# Nanobody design against a KNR4-like protein

The target is a KNR4-like cell wall assembly and cell proliferation coordinating protein from Bacillota, possibly a single domain of it. Its binding site combines exposed strands, nearby loops and the C-terminal helix, offering hydrophobic side chains bordered by charged ones.

Target sequence: MCTESHIYGRSISVKDILNLIKNKSKFYSIGNISEENIKEAELILNIRFASDYRMIIKEYGAVTFSGHELTGICNSKRLNVVDVTKEERKYNKVPEDWYVIEQANIDDIVIWQDTNGAVYQTMPNKKPIKLCNSLLEYIDF

Starting nanobody (VHH): DVQLVESGGGLVQPGGSLRLSCAASESDISKYWMAWYRQGPGEQRELVAVILKSGSTNYADSVKGRFTISRDNAKNMVYLLMSNLRPEDTAVYYCNRYIDEPWGQGTQVTVSS

Structure prediction before any mutation:
Amino acid sequence: MCTESHIYGRSISVKDILNLIKNKSKFYSIGNISEENIKEAELILNIRFASDYRMIIKEYGAVTFSGHELTGICNSKRLNVVDVTKEERKYNKVPEDWYVIEQANIDDIVIWQDTNGAVYQTMPNKKPIKLCNSLLEYIDF
Amino acid sequence: DVQLVESGGGLVQPGGSLRLSCAASESDISKYWMAWYRQGPGEQRELVAVILKSGSTNYADSVKGRFTISRDNAKNMVYLLMSNLRPEDTAVYYCNRYIDEPWGQGTQVTVSS
């Protein structure tokens, strides 16, 4: 289906997102994962991943590159989206359909995404703030 | 090593306006998201506004419609235009790249009748 993310007021294909990440410095991926593993994570969290996030975790599982350690589907509890989302929901008042895409490791900032691709930050005792409209915009800060 | 100098703070009455400036050196801010943060007495520093590389902006709910972040990449400057100021906007305001350290001295804004 249509999985285009909007950046800077333009439509961008989902494959552009995968290529952007692959070309980042110090790129590392644990490898692709099955659609079943993705559906299991969505079921456990009772959410739907946004199309850009879903594509990234399907192709790459979990990724790191310069400036980012994104959550995904992997054995590390530190980066596993299910484990991290469940833990951070305990400490942050967020809608139940948001999932964590990165822990920033500064000021207890947590980065979340909703099913429509919008990206937000939280920190303890503060209301969430929308940052941008897509994971593509987020990873390019 | 970016260096950021905030200015433009001061004492202002409720309902007043101020324009904060942030002069950056040693680094080209056009390549980064830039942000204003504030820290009130006894509080954690919080994000107030962010401006993306594209020029798109987002704000904390508490300041939407009253504050405007902007940048002048040619001058390597970031601004925060604050209007309809309220006592709860009293804080030290800081400019920085989004999620970066170190912090400058900030500029004090005091809203008091």
């Amino acid at each position: 289906m249509c999985t285009e993310s909007h950046i800077y007021g333009r439509s961008i294909s989902v494959k552009d997102i995968l290529n952007l990440i692959k070309n980042k410095s110090k790129f590392y991926s644990i490898g692709n994962i099955s659609e079943e593993n993705i559906k299991e994570a969505e079921l456990i969290l009772n959410i739907r991943f946004a199309s850009d996030y879903r594509m990234i975790i399907k192709e790459y599982g979990a990724v790191t590159f310069s400036g980012h350690e994104l959550t995904g589907i992997c054995n590390s509890k530190r980066l596993n989206v299910v484990d991290v989302t469940k833990e951070e929901r305990k400490y942050n008042k967020v809608p139940e359909d948001w999932y964590v895409i990165e822990q920033a490791n500064i000021d207890d900032i947590v980065i979340w995404q909703d099913t429509n691709g919008a990206v937000y930050q939280t920190m303890p005792n503060k209301k969430p703030i929308k940052l941008c409209n897509s994971l593509l915009e987020y990873i390019d800060f | 090593d970016v260096q950021l100098v905030e200015s433009g703070g001061g004492l202002v009455q409720p309902g007043g306006s101020l324009r904060l400036s942030c002069a950056a050196s040693e680094s080209d801010i056009s390549k980064y998201w830039m942000a204003w943060y504030r820290q009130g007495p006894g509080e954690q520093r919080e994000l107030v506004a962010v401006i993306l590389k594209s020029g798109s902006t987002n704000y904390a709910d508490s300041v939407k419609g009253r504050f405007t972040i902007s940048r002048d990449n040619a001058k390597n400057m970031v601004y925060l235009l604050m209007s309809n100021l309220r006592p709860e906007d009293t804080a030290v305001y800081y400019c920085n790249r989004y999620i970066d350290e170190p912090w400058g001295q900030g500029t004090q804004v005091t809203v008091s009748s």

Residues are numbered sequentially along each chain, without an antibody numbering scheme. All structures and effects here come from computational prediction and comparison of the modelled interfaces, not from measurement. Each trial mutates the template, meaning the best design so far.

## 1. Trp33 to Leu

Mutating Trp33 to Leu in CDR1 is expected to hurt binding badly. The tryptophan lies against the target's Leu131, Cys132, Tyr138 and Phe141, while the variant cannot be placed reliably. Leucine is hydrophobic too, but probably too small to span strand and helix. The template stays.

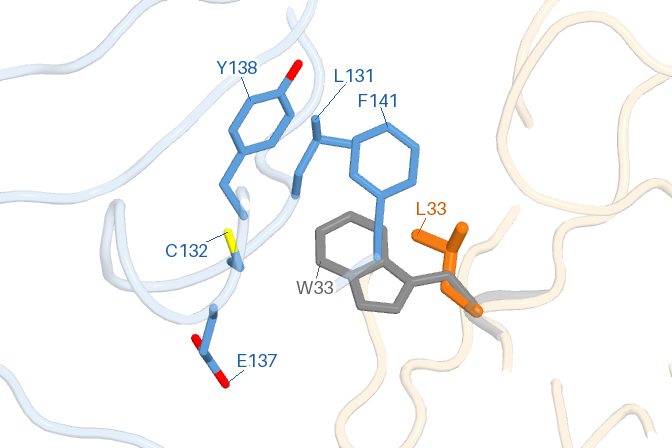
Trp33 to Leu overlaid on the template's pose, with the old side chain gray, the new one orange, and target residues including Leu131, Tyr138 and Phe141 blue. Dashes in these pictures mark polar contacts in a single prediction; only those that persist from model to model count as bonds in the text.

## 2. Ile99 to Phe and Asp100 to Ala

With Ile99 to Phe and Asp100 to Ala in CDR3, predicted binding is greatly reduced. In the template, Ile99 touches the target's Ile109 and Asp100 has no consistent partner. The variant's pose is uncertain. A rigid ring may crowd position 99, but the two effects cannot be separated. Neither mutation is kept.

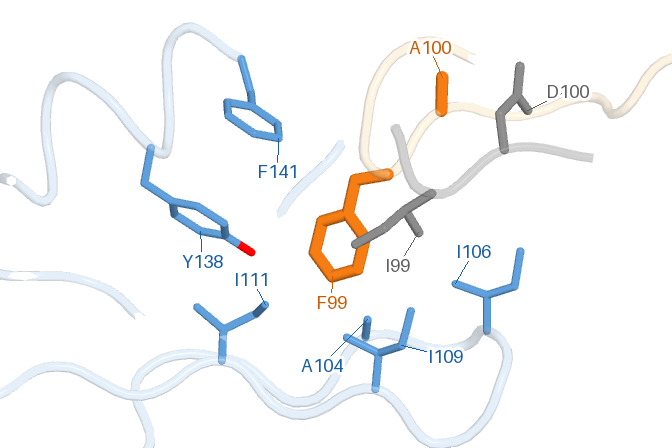
Ile99 to Phe and Asp100 to Ala, with target Ile106, Ile109 and Phe141.

## 3. Tyr98 to Arg

Changing Tyr98 to Arg in CDR3 is expected to hurt severely. Tyrosine hydrogen-bonds to the target's Gln121 and rests against Leu131 and Phe141. No dependable complex emerges with arginine, whose charge likely suits these nonpolar neighbours poorly. Tyr98 remains.

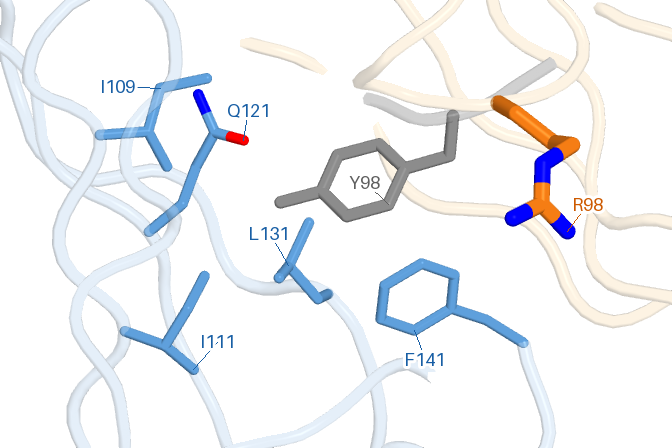
Tyr98 to Arg on the template's pose, with target Gln121, Leu131 and Phe141.

## 4. Asn58 to Arg and Tyr98 to Lys

The variant combining Asn58 to Arg in CDR2 with Tyr98 to Lys is predicted to bind far more weakly. Asn58 normally contacts the target's Lys130 and hydrogen-bonds to the Leu131 backbone. Arginine could repel Lys130, while lysine removes the ring at 98. The model finds no convincing arrangement, and either mutation could be responsible. Both are dropped.

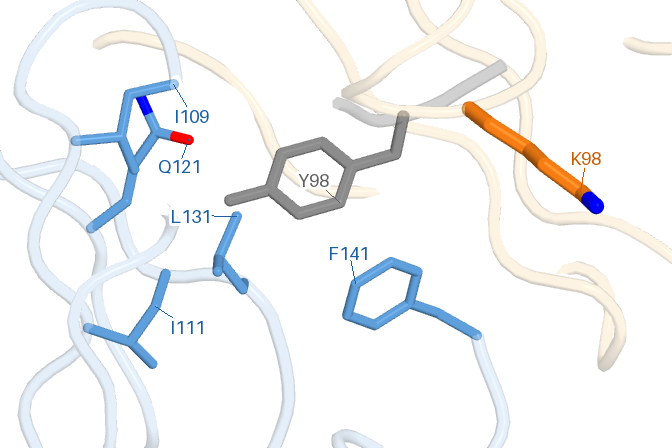
Tyr98 to Lys on the template's pose, with target Gln121, Leu131 and Phe141.

## 5. Asn58 to Glu and Glu101 to Tyr

Pairing Asn58 to Glu with Glu101 to Tyr in CDR3 sharply reduces predicted binding. The original Glu101 only grazes the target's Ile106. Glutamate at 58 might seem a good partner for target Lys130, but it is longer than asparagine and cannot donate a side-chain hydrogen bond. With no trustworthy pose, the cause is unresolved, and the template stands.

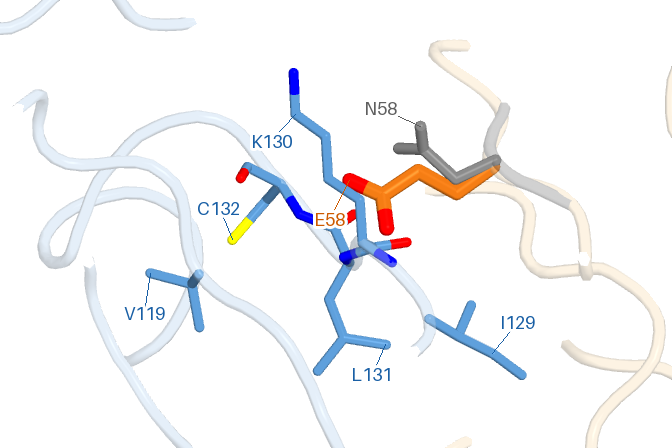
Asn58 to Glu on the template's pose, with target Lys130 and Leu131.

## 6. Ile99 to Leu

Ile99 to Leu is expected to help. Leucine keeps the contact with the target's Ile109 and also reaches Phe141, while the binder's framework Gln44 gains contact with target Met123. Moving the side-chain branch one carbon outward apparently fits this hydrophobic patch better at the same size. This variant becomes the template.

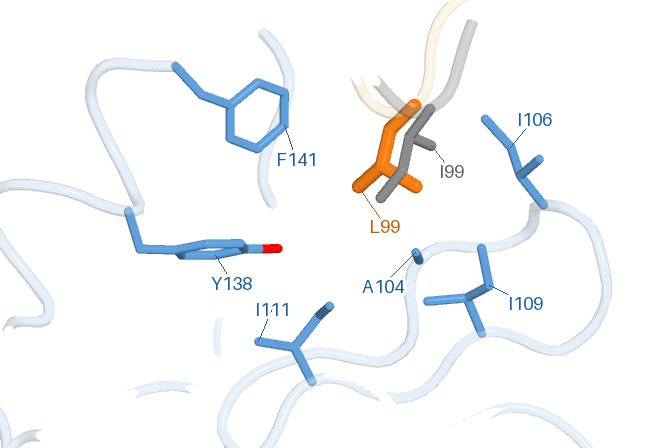
Ile99 to Leu, with target Ile109, Tyr138 and Phe141.

## 7. Trp33 to Ser

With Trp33 to Ser, the nanobody is predicted to bind much more weakly. Serine retains contact with the target's Phe141 but loses Leu131, Cys132 and Tyr138. Phe141 also gains the binder's Leu52 as a neighbour and loses Leu99. This rearrangement apparently cannot replace the broad indole surface, so Trp33 stays.

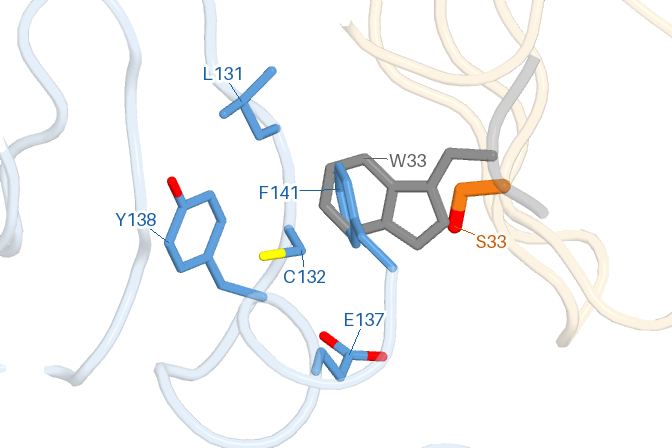
Trp33 to Ser, with target Leu131, Cys132, Tyr138 and Phe141.

## 8. Lys53 to His

Predicted binding falls steeply when Lys53 in CDR2 is mutated to His. Lysine forms a salt bridge with the target's Asp140 and a hydrogen bond to its backbone. Histidine is shorter and mostly uncharged at neutral pH, which may explain why no reliable binding mode appears. Lysine is retained.

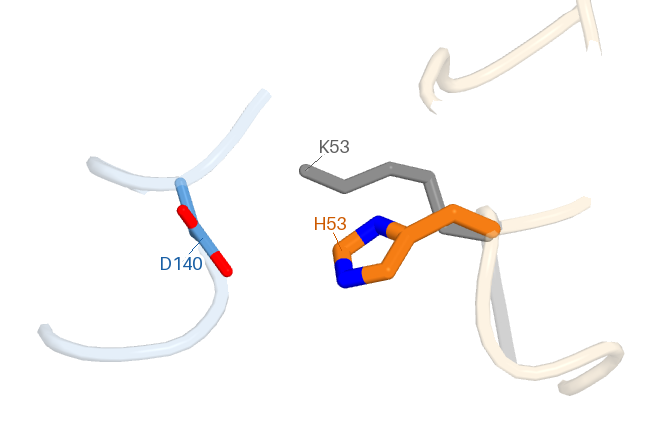
Lys53 to His, with target Asp140.

## 9. Asn58 to Asp and Tyr98 to Ile

Together, Asn58 to Asp and Tyr98 to Ile are expected to hurt considerably. Aspartate lacks the amide NH that may bond to the target's Leu131 backbone, and isoleucine cannot supply tyrosine's hydrogen bond to target Gln121. The variant's placement is unclear, as is each mutation's share of the loss. Neither goes forward.

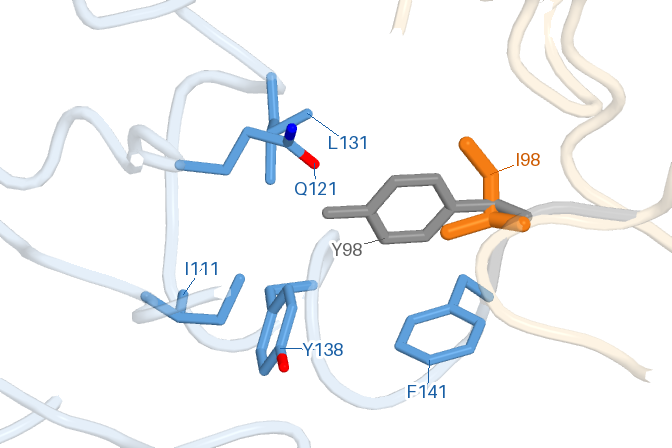
Tyr98 to Ile on the template's pose, with target Gln121, Leu131 and Phe141.

## 10. Asn58 to Gly and Leu99 to Pro

Asn58 to Gly combined with Leu99 to Pro leaves predicted binding greatly reduced. Glycine removes the side chain beside the target's Lys130 and Leu131. Proline replaces the leucine touching target Ile109 and Phe141, and may distort CDR3. Either could account for the lack of a credible pose. The template is unchanged.

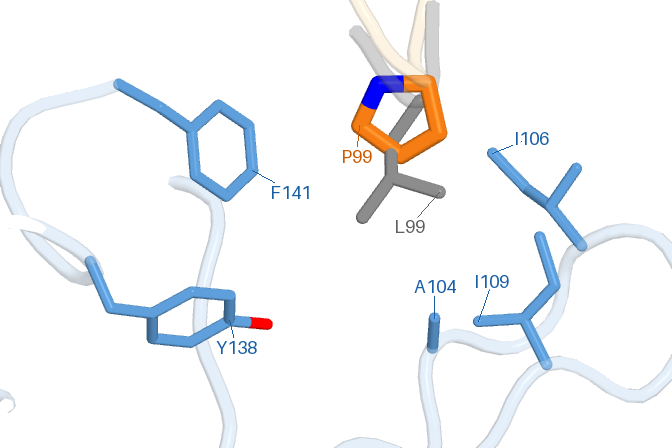
Leu99 to Pro on the template's pose, with target Ile109 and Phe141.

## 11. Val50 to Leu and Asp100 to Gly

The design with Val50 to Leu in CDR2 and Asp100 to Gly is predicted to bind more tightly. Valine only skims the target's Leu131, whereas the longer leucine settles against it. Position 100 has no lasting contact before or after. Better hydrophobic packing is a plausible cause, but losing a charge or loosening CDR3 could also contribute. Both mutations enter the template.

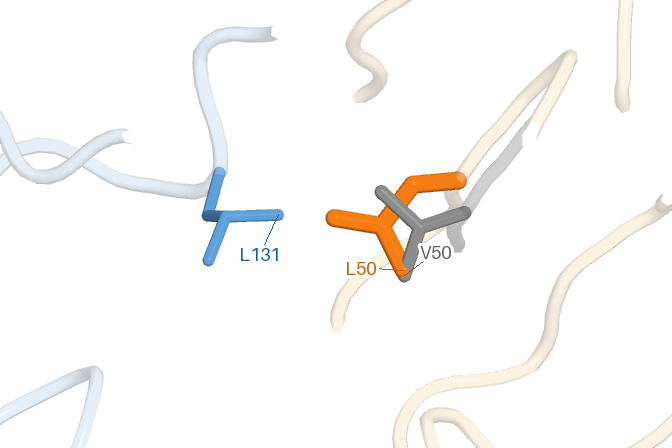
Val50 to Leu, with target Leu131.

## 12. Leu50 to Tyr

Leu50 to Tyr is expected to hurt substantially. Leucine fits against the target's Leu131, but the tyrosine variant has no well-defined position on the target. The space probably cannot accommodate a long, rigid ring with a polar tip. Leu50 is kept.

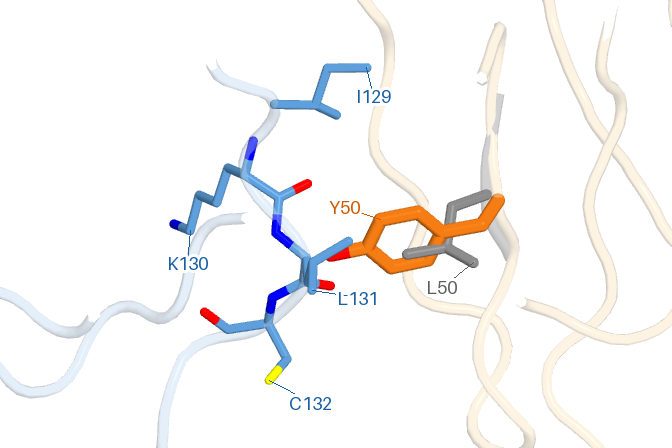
Leu50 to Tyr on the template's pose, with target Ile129, Lys130, Leu131 and Cys132.

## 13. Leu50 to Gly

Mutating Leu50 to Gly greatly reduces predicted binding. Contact with the target's Leu131 disappears at this position, and the binder's Trp33, Asn58 and Tyr98 lose Cys132, Lys130 and Phe141, respectively. Binder Leu52 picks up Glu137 and Phe141, and Lys53 also meets Phe141. Emptying this space seems to shift the binder toward the helix at the strand's expense. The template stays.

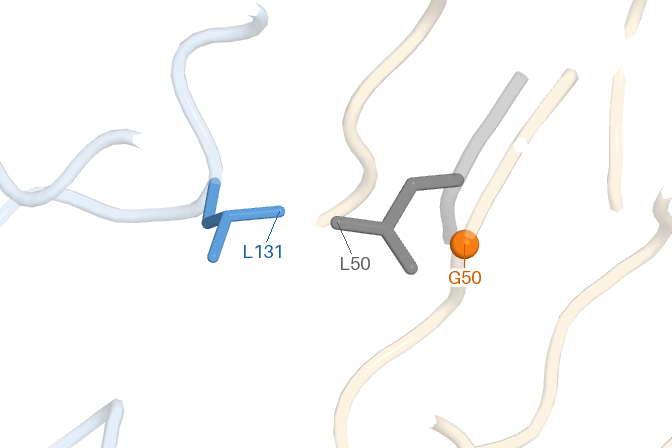
Leu50 to Gly, with target Leu131.

## 14. Gly100 to Ser

With Gly100 to Ser, predicted binding is essentially unchanged. Glycine has no regular target contact, and serine merely brushes the target's Ile106. This peripheral position seems to accept either small residue, suggesting that glycine's special flexibility is unnecessary. The template keeps Gly100.

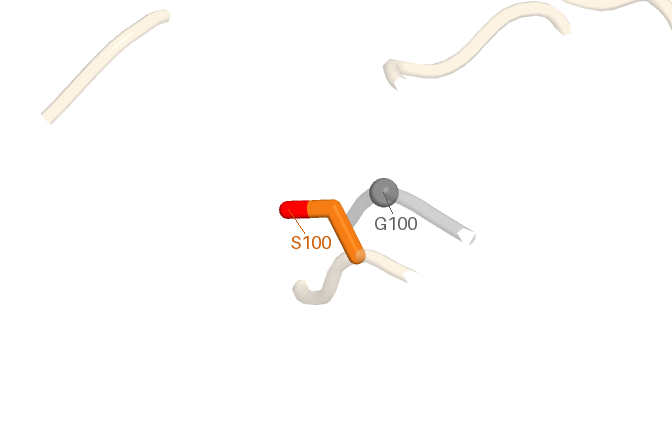
Gly100 to Ser, with no target residue near enough to be drawn.

## 15. Trp33 to Met

The Trp33 to Met variant is predicted to bind far more weakly. In this template, tryptophan contacts the target's Leu131, Cys132, Glu137, Tyr138 and Phe141, and methionine yields no dependable complex. Like leucine and serine, it lacks the large, flat ring system that this surface appears to need. The mutation is discarded.

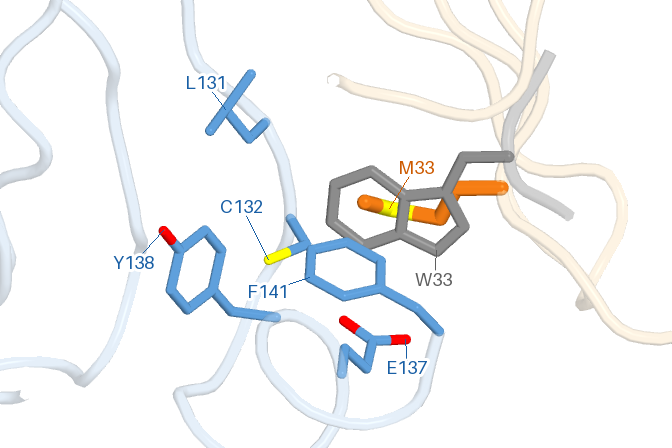
Trp33 to Met, with target Leu131, Cys132, Glu137, Tyr138 and Phe141.

## 16. Tyr98 to Ile

On its own, Tyr98 to Ile is expected to hurt heavily. It removes the ring against the target's Leu131 and Phe141 and the hydrogen bond to Gln121, leaving the pose uncertain. Hydrophobicity alone seems insufficient, and this mutation could by itself explain trial 9. Tyr98 stays.

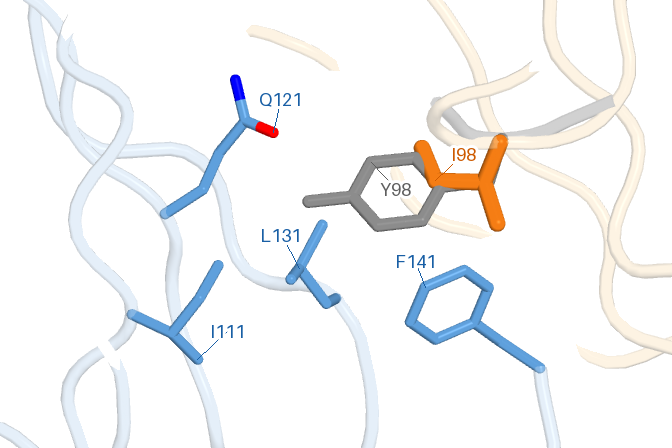
Tyr98 to Ile on the template's pose, with target Gln121, Leu131 and Phe141.

## The best design

The best design comes from trial 11 and carries Val50 to Leu, Ile99 to Leu and Asp100 to Gly. It is predicted to bind much more tightly than the start, although confidence in its modelled interface is only moderate.

Final sequence: DVQLVESGGGLVQPGGSLRLSCAASESDISKYWMAWYRQGPGEQRELVALILKSGSTNYADSVKGRFTISRDNAKNMVYLLMSNLRPEDTAVYYCNRYLGEPWGQGTQVTVSS

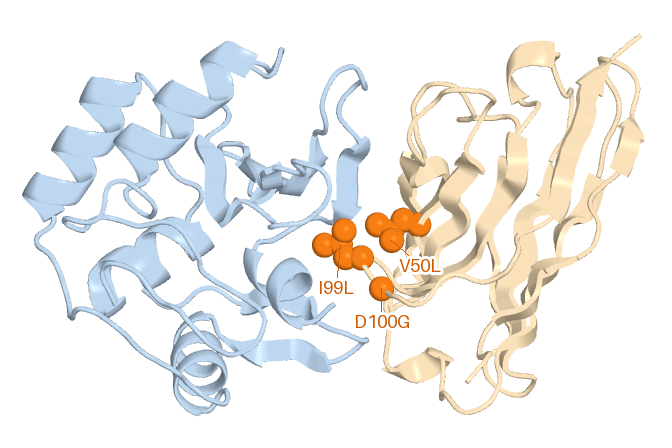
The whole final complex, with the target pale blue, the binder pale orange and the mutated side chains as orange spheres.

## What this target wants

The predictions favor close coverage of the hydrophobic surface around the target's Leu131 and Phe141. On the binder, that means tryptophan at 33 to span strand and helix, and tyrosine at 98 to combine ring packing with a hydrogen bond to target Gln121. Medium aliphatic side chains suit 50 and 99, with leucine in both places in the best design. Position 100 tolerates glycine or serine.

At the edges, the predictions favor binder Lys53 opposite target Asp140. Asn58, bonded to the target's Leu131 backbone, is prudent to keep, though it is never mutated alone. The framework adds untested contacts: Glu43 and Glu46 form salt bridges with target Lys126, and Leu47 and Ala60 cover Ile129.

The changes to avoid, by these predictions, are shrinking Trp33, replacing Tyr98 with a charged or aliphatic residue, shortening and neutralizing Lys53, and either overfilling or emptying position 50. Phenylalanine and proline at 99 are also suspect, though each is tried only alongside another mutation.